Side-chain swaps in a minibinder against a DUF3060 domain-containing protein

A surface made largely of glycine, alanine and serine offers few large side chains to grip, and much of what a binder meets there is backbone. This was the problem posed by a site on the strands and loops of a DUF3060 domain-containing protein from Sphingomonadaceae. No experiments informed this work: all structures and binding effects were computational predictions.

Target sequence: MMLICTVLATATLSGASAAQTTFEGAGQESRLDCDGGEAHITGASNRITVDGPCELLSVEGAGNIVSVDLSAKSAIRVVGSSNRITWRAPEKARPRISSTGAGNSIRRAQ

Starting binder, 81 residues: SSESVLVSLLVTFAISPNRRGAKLVVKLIRKMPPPFQKRIIENLKKVRDDFEGSDDDEFKAAAKILAEIIKLLENGDDDDD

This is the structural model for those sequences.
């Protein structure tokens, strides 16, 4: 009895996608973890601590206070009003920064 | 979520004052289910209280505009007077 076994290997194409963490809220306090990927924050008057390293921080809204740990190559995008972002990065690395709106503050932590 | 977006938009219109824009957004919110409206109001009250506590005169002024927006949402802007 001769058994011919044809094994079809299905290769799942895994693109190296950055992990994405999202938060939406108002007047909330929370802690997020980028784990090497992206953090996306939407809302008003939230206080968020983002553990890194993050390749991207995106904040959309008003009056949010965000502290973030960035990777060596990173970006920060802010859209809205009166958002306050404090960031840290390895050594002398600096994120690419885009800020649209009024009264936003994006500064390196001391 | 549409809740976070609408709250943020109203807060923006309070900071960079835009009364007409705020009233349009209020009218849209009032067409939504009552539980959704209640959450918007609760979130706006949290932002108002945060801004009232600020040392920044512009945020204090925004808090007053937020208080007016909250009143419109709670009482309606469709008074026939």
């Amino acid at each position: 009895m001769m058994l011919i076994c044809t094994v079809l290997a299905t290769a799942t194409l895994s693109g190296a996608s950055a992990a994405q963490t999202t938060f939406e809220g108002a007047g909330q306090e929370s802690r997020l973890d980028c784990d090497g990927g992206e953090a996306h924050i939407t809302g008003a008057s939230n206080r968020i601590t983002v553990d890194g390293p993050c390749e991207l921080l995106s904040v959309e809204g008003a009056g949010n206070i965000v502290s973030v740990d960035l990777s060596a190559k990173s970006a920060i995008r802010v859209v809205g009003s009166s958002n306050r972002i404090t960031w840290r990065a390895p050594e002398k690395a600096r994120p690419r920064i885009s800020s649209t709106g009024a009264g936003n503050s994006i500064r390196r932590a001391q | 979520s549409s809740e976070s977006v609408l709250v943020s938009l109203l807060v923006t219109f309070a900071i960079s004052p835009n009364r007409r824009g705020a009233k349009l957004v209020v009218k849209l919110i009032r067409k939504m289910p009552p539980p959704f409206q209640k959450r918007i109001i609760e979130n706006l009250k949290k932002v108002r209280d945060d801004f009232e506590g600020s040392d920044d005169d512009e945020f204090k002024a925004a808090a007053k505009i937020l208080a007016e927006i909250i009143k419109l949402l709670e009482n309606g802007d469709d008074d026939d007077d």

All swaps were made in the binder, each time on the best design so far, called the working design.

Trial 1. Four swaps were made: S to E at position 8, V to A at 11, D to T at 50 and F to Y at 59. The starting binder had no reliable placement on the target, so the old residues had no assignable contacts. Judged against it, the variant's predicted hold was looser, and the swaps were dropped. The variant also lacked a reliable placement, leaving no structural explanation.

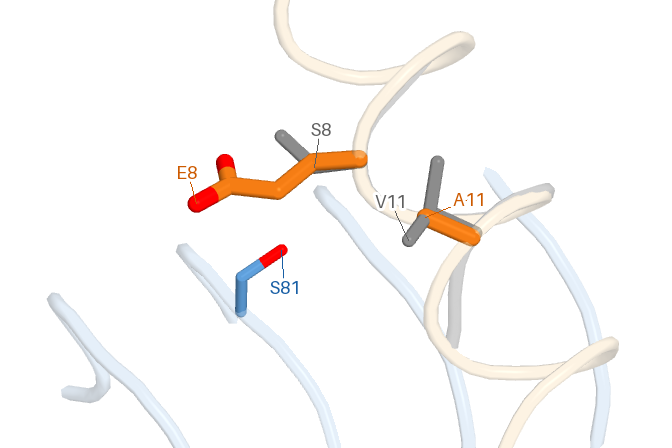
Swaps S to E at 8 and V to A at 11 near target S81, with the old binder overlaid on the new pose; old side chains are gray, new ones orange and target residues blue. The close-ups each come from a single predicted structure, whose polar contacts are dashed; the discussion ignores those that don't recur across predictions.

Trial 2. Helix 1 received S to T at position 2 and S to I at 4, neither serine having a known partner. In silico, this looked like a large upgrade, and it became the working design. The binder now adopted a defined pose, with I4 against target G25 and T42, while T2 made no lasting contact. Isoleucine plausibly supplied a nonpolar surface to cover the exposed glycine, although the two swaps were not separated.

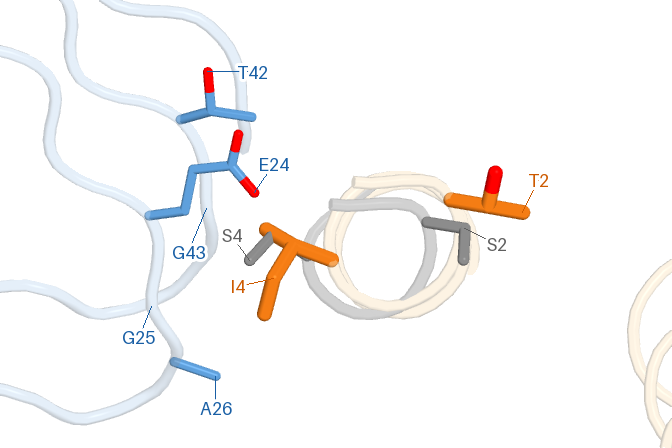
Swaps S to I at 4 and S to T at 2, with target E24, G25, A26, T42 and G43.

Trial 3. The swaps were V to A at position 7, in helix 1, and N to D at 43, in helix 3. V7 had grazed target A26 and A44, and N43 had rested on target A26. The resulting binder was predicted to grip much less firmly and was discarded. No dependable pose remained. Thinner packing, or a charge placed against the target's alanine, could have been responsible.

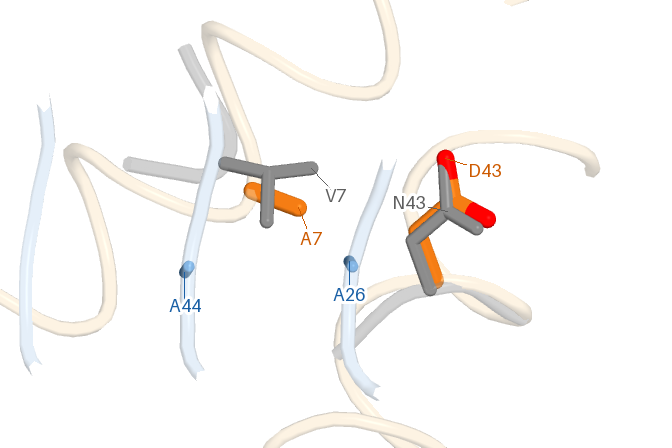
Swaps V to A at 7 and N to D at 43, overlaid on the earlier pose, with target A26 and A44.

Trial 4. This variant combined S to L at position 8, V to L at 11, V to A at 47 and F to M at 51. S8 had hydrogen-bonded to the backbone of target G43, and V11 had lain against target A44 and A62. V47 had covered target A44 and S45, and F51 had also met that serine. The modelled hold was far looser, and the working design stood. With the pose unresolved, one could only infer that the leucines crowded helix 1 or that helix 3 lost useful packing.

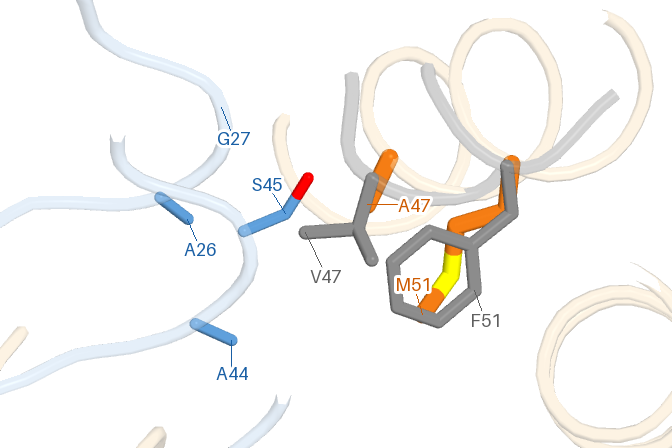
Swaps V to A at 47 and F to M at 51, overlaid on the earlier pose, with target A26, G27, A44 and S45.

Trial 5. I to V at position 4 was paired with K to F at 46, in helix 3. I4 had packed against target G25 and T42, while K46 had brushed target A26, G27 and Q28. The computation indicated a large downgrade, and neither swap was kept. The binder no longer settled in a clear position. Valine may have been too short to cover the same patch, or phenylalanine ill-suited to the partly polar rim.

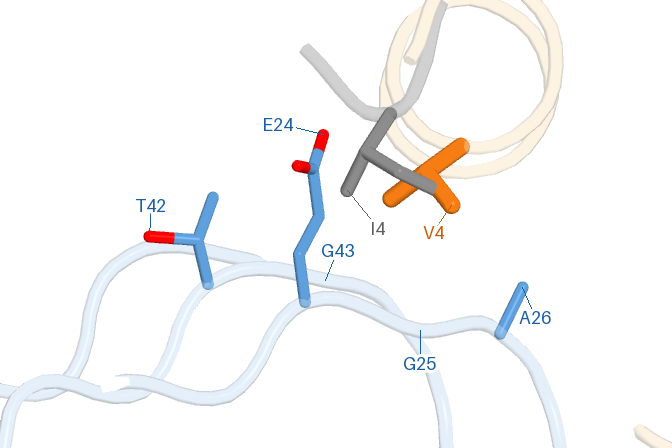
Swap I to V at 4, with target E24, G25, A26, T42 and G43.

Trial 6. Helix 1 received S to A at position 8 and I to L at 15. S8 had hydrogen-bonded to the backbone of target G43, and I15 had leaned on target S82. The pair yielded a firmer predicted grip and was carried forward. A8 packed onto target G43, and L15 kept the contact with target S82. The hydrogen bond thus appeared dispensable. Both new residues also favor helices more than the old ones, which may have helped.

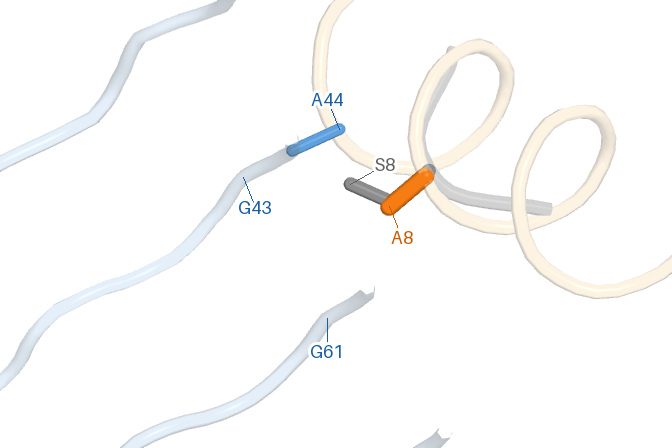
Swap S to A at 8, with target G43, A44 and G61.

Trial 7. Next came V to A at position 11 and T to V at 12. V11 had sat against target A44 and A62, while T12 had only skimmed target G61, A62 and S81. Against the working design, the computed hold was firmer, and both swaps were retained. A11 touched its two alanines only lightly, but V12 packed on target S81, and binder L15 and D50 gained packing on target S81 and S45, respectively. The smaller alanine may have let the helices settle closer, while valine offered threonine's shape without a hydroxyl to bury.

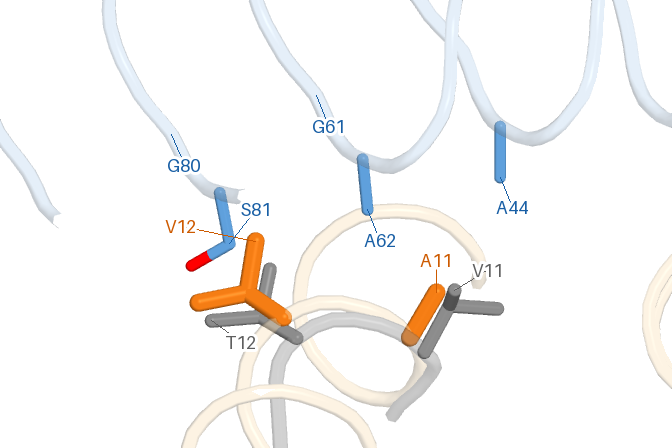
Swaps T to V at 12 and V to A at 11, with target A44, G61, A62, G80 and S81.

Trial 8. The swaps were I to V at position 4, V to F at 12, L to R at 15 and D to E at 50. On the target, I4 had covered E24, G25 and T42, V12 had met S81, L15 had met A62 and S81, and D50 had hydrogen-bonded to S45. In silico, the set looked like a severe downgrade and was rejected. No trustworthy pose emerged. Phenylalanine and arginine may have been too bulky for such close packing, though valine at 4 was again a suspect.

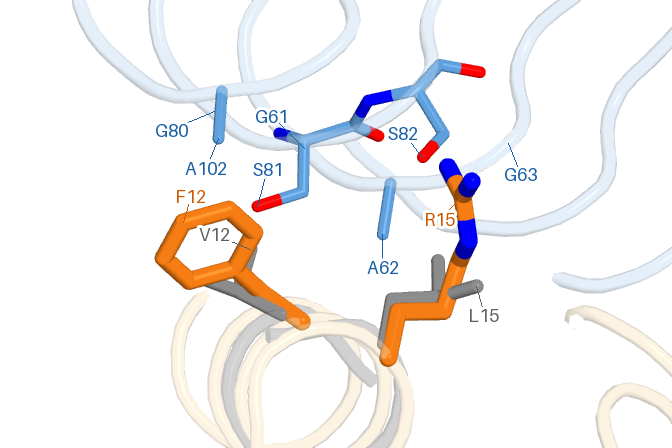
Swaps V to F at 12 and L to R at 15, overlaid on the earlier pose, with target G61, A62, G63, G80, S81, S82 and A102.

Trial 9. Helix 3 received K to R at position 46 and F to Y at 51. K46 had lightly touched target A26 and Q28, and F51 had lain on target S45 and G63. The resulting binder was expected to grip far less firmly and was set aside. Although both swaps were conservative, the pose became uncertain. The hydroxyl at the tip of tyrosine may have lacked room or a partner, but arginine could not be excluded as the cause.

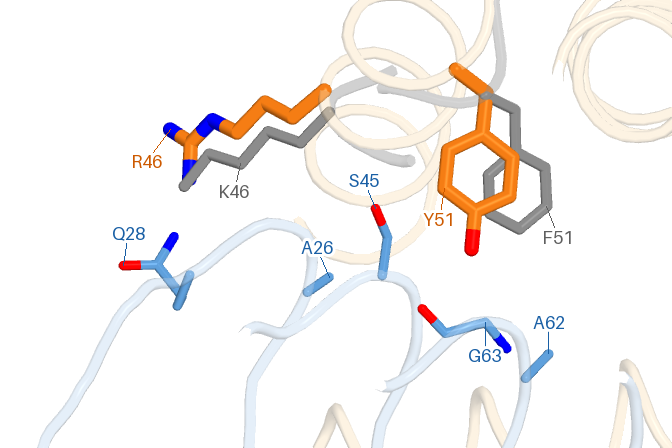
Swaps F to Y at 51 and K to R at 46, overlaid on the earlier pose, with target A26, Q28, S45, A62 and G63.

Trial 10. This variant carried V to K at position 5, M to K at 32, D to N at 50 and F to W at 51. V5 had grazed target T42, and M32 lay in a loop without steady target contact. D50 had hydrogen-bonded to and packed on target S45, and F51 had covered target S45 and G63. The predicted hold was firmer, and the variant became the working design. K5 still grazed target T42, K32 remained uninvolved, and N50 kept the hydrogen bond. W51 packed on target S45 and A62 and added its own hydrogen bond to the serine. Tryptophan plausibly suited this spot by combining a broad face with a donor on the side of its ring, though its contribution was not isolated.

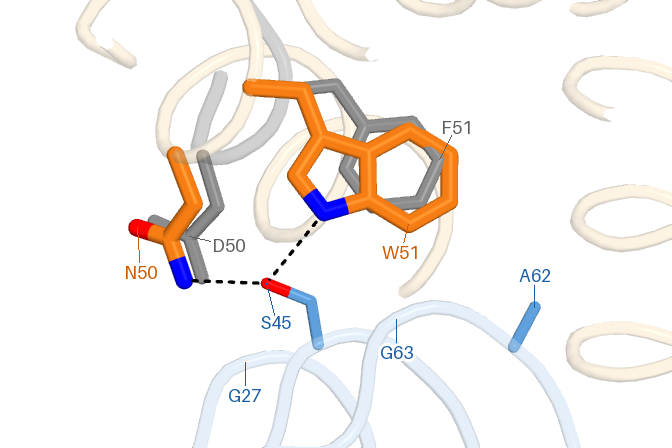
Swaps F to W at 51 and D to N at 50, with target G27, S45, A62 and G63.

Trial 11. V to I at position 26, in helix 2, accompanied D to E at 55, in a loop. Neither old residue had steadily touched the target. Computationally, the pair looked like a wash and was not kept. The new residues likewise made no contact, which probably explained the indifference.

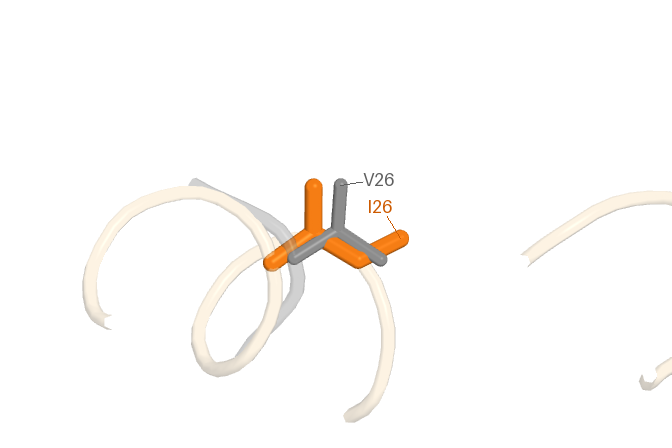
Swap V to I at 26, with no target residue close enough to draw.

Trial 12. Helix 2 received R to E at position 20 and K to S at 31, both outside the interface. The variant was predicted to grip about as firmly, and the working design stayed. Neither new residue reached the target. Binder L15 lost its packing on target S82 and binder S16 its hydrogen bond to target S81, suggesting that these contacts mattered little.

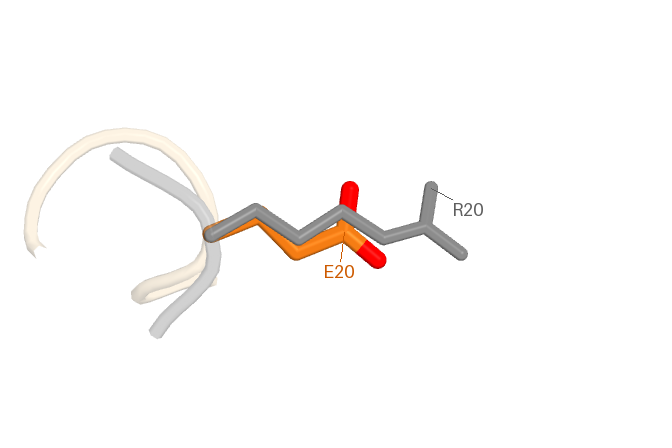
Swap R to E at 20, with no target residue near enough to show.

Trial 13. Two loop residues without stable target contacts were changed, P to G at position 17 and D to S at 81. The modelled hold was neither appreciably firmer nor looser, and the swaps were dropped. Neither new residue engaged the target. Binder S16 again lost its bond to target S81, perhaps because the neighboring glycine loosened the loop.

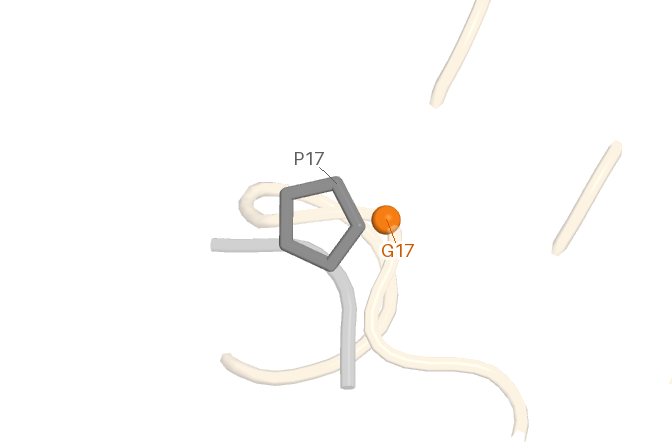
Swap P to G at 17, with no target residue in drawing range.

Trial 14. The swaps were R to N at position 30, in helix 2, and P to L at 34, in helix 3, where neither residue had a target partner. In silico, they made little difference and were not adopted. N30 and L34 also stayed clear of the target, so the interface was presumably undisturbed.

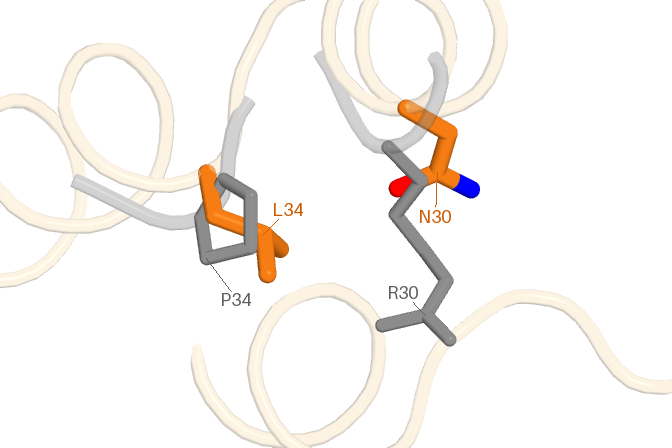
Swaps R to N at 30 and P to L at 34, with no target residue nearby to draw.

Trial 15. S to Y at position 1 was combined with A to R at 8. S1 had hydrogen-bonded to target E24 through both backbone and side chain, and A8 had sat on target G43. The predicted grip was much weaker, and the variant was discarded. R8 formed a salt bridge with target E60 and packed there and on target T42, G43 and G61. However, Y1 made no lasting contact, and binder I4 lost target T42. The salt bridge apparently could not offset the lost bonds or a shift of helix 1 around the long side chain.

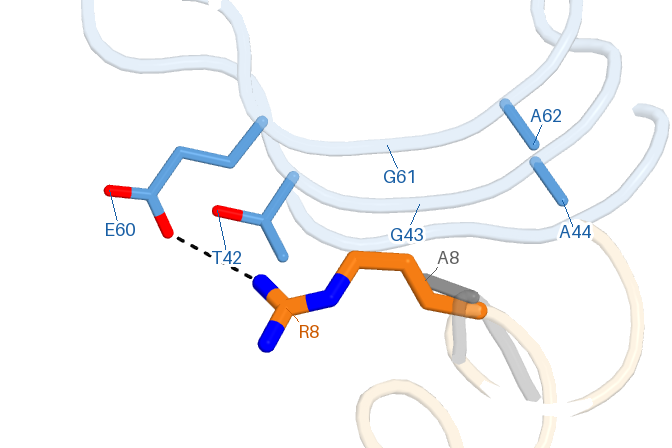
Swap A to R at 8, with target T42, G43, A44, E60, G61 and A62.

Trial 16. A to E at position 8 was paired with F to H at 59, in helix 4. A8 had rested on target G43, and F59 on target G63 and S82. Judged against the working design, the computed hold was far looser, and both swaps were rejected. E8 lay against target E60 and G61, bringing two negative charges together, and H59 traded packing for a hydrogen bond to target S82. Binder K5 gained a salt bridge to target E60, and binder N50 a bond to the backbone of target S45. Meanwhile, binder V12 and S16 lost target S81, and binder E58 lost target S82. Repulsion and reduced nonpolar cover were both plausible causes.

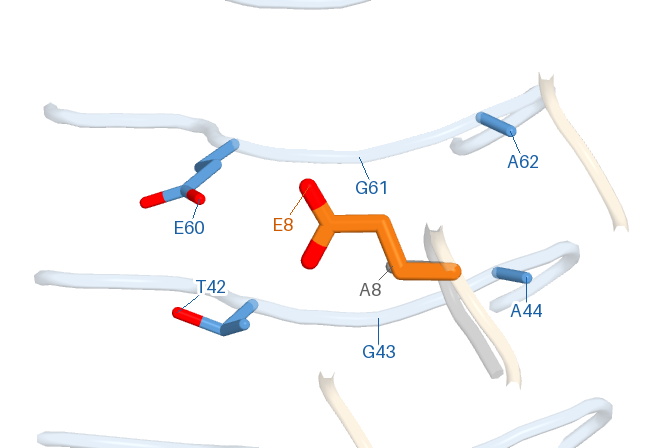
Swap A to E at 8, with target T42, G43, A44, E60, G61 and A62.

Trial 17. The swaps were S to N at position 1, K to R at 5, A to P at 11 and V to A at 47. On the target, S1 had bonded to E24, K5 had brushed T42, A11 had brushed A44 and A62, and V47 had covered A26, A44 and S45. The prediction was a large downgrade, and none was kept. The binder could not be placed with confidence. Proline probably distorted helix 1, and alanine at 47, as in trial 4, may have left a gap.

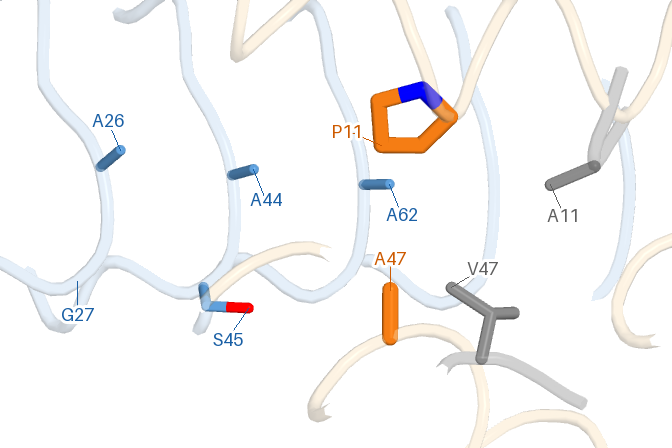
Swaps V to A at 47 and A to P at 11, with target A26, G27, A44, S45 and A62.

Trial 18. E to A at position 52, in helix 3, accompanied K to E at 71, in helix 4. Neither old residue had engaged the target. The resulting binder was expected to grip about as firmly, so the working design remained. Neither replacement made contact, and these charges seemed too remote to matter.

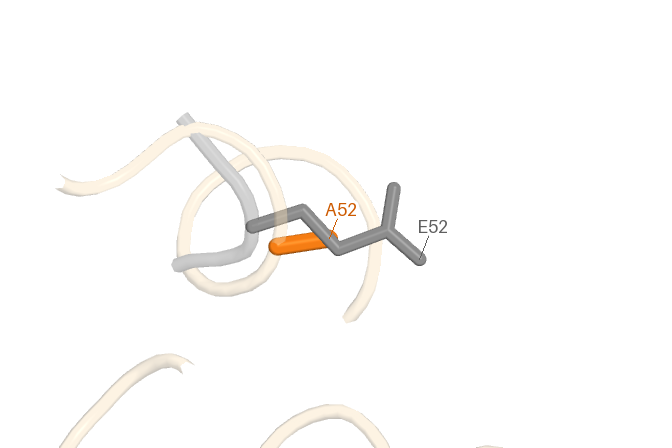
Swap E to A at 52, with no target residue close enough to show.

Trial 19. Helix 2 received L to E at position 28 and R to N at 30, both lacking steady target contacts. The predicted hold was essentially unchanged, and the swaps were not retained. The new residues also stayed off the interface, consistent with helix 2 having little direct role.

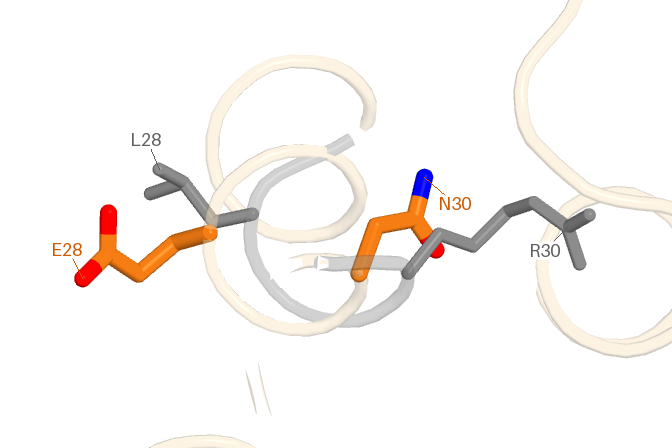
Swaps L to E at 28 and R to N at 30, with no target residue within drawing range.

The best design overall came from trial 10 and included the swaps of trials 2, 6 and 7. It had a confidently modelled interface and was predicted to bind far better than the starting binder.

Final binder: STEIKLVALLAVFALSPNRRGAKLVVKLIRKKPPPFQKRIIENLKKVRDNWEGSDDDEFKAAAKILAEIIKLLENGDDDDD

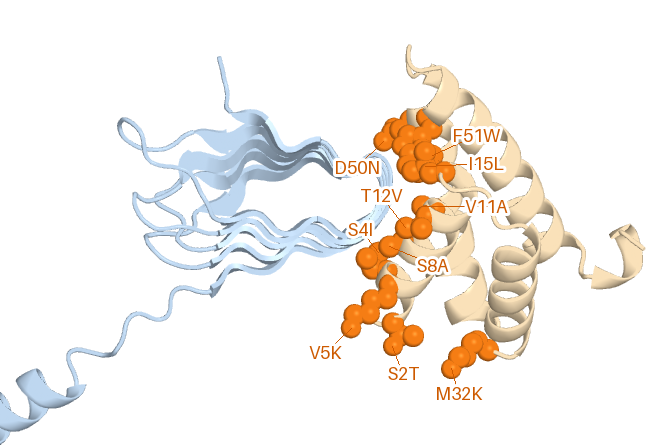
The whole final complex, with the target pale blue, the binder pale orange and side chains that differ from the start as orange spheres.

The predictions favored close nonpolar packing on this target's small residues, supported by a few hydrogen bonds, although swaps always came in groups and single-position preferences remained inferences. In helix 1, they favored isoleucine at 4 over target E24, G25 and T42, alanine at 8 on target G43, and alanine at 11. Valine at 12 and leucine at 15 covered the region around target S81, and serine at 1 bonded to target E24.

In helix 3, the favored arrangement placed asparagine at 43 on target A26 and valine at 47 across target A26, A44 and S45, with asparagine at 50 and tryptophan at 51 both bonding to target S45. In helix 4, phenylalanine at 59 covered target G63 and S82, and glutamate at 58 bonded to that serine.

Swaps confined to positions off the interface had little predicted effect. The predictions disfavored variants with long or charged side chains at 8, even with a salt bridge, shorter ones at 4 or 47, leucine or proline at 11, added bulk at 12 and 15, or histidine at 59.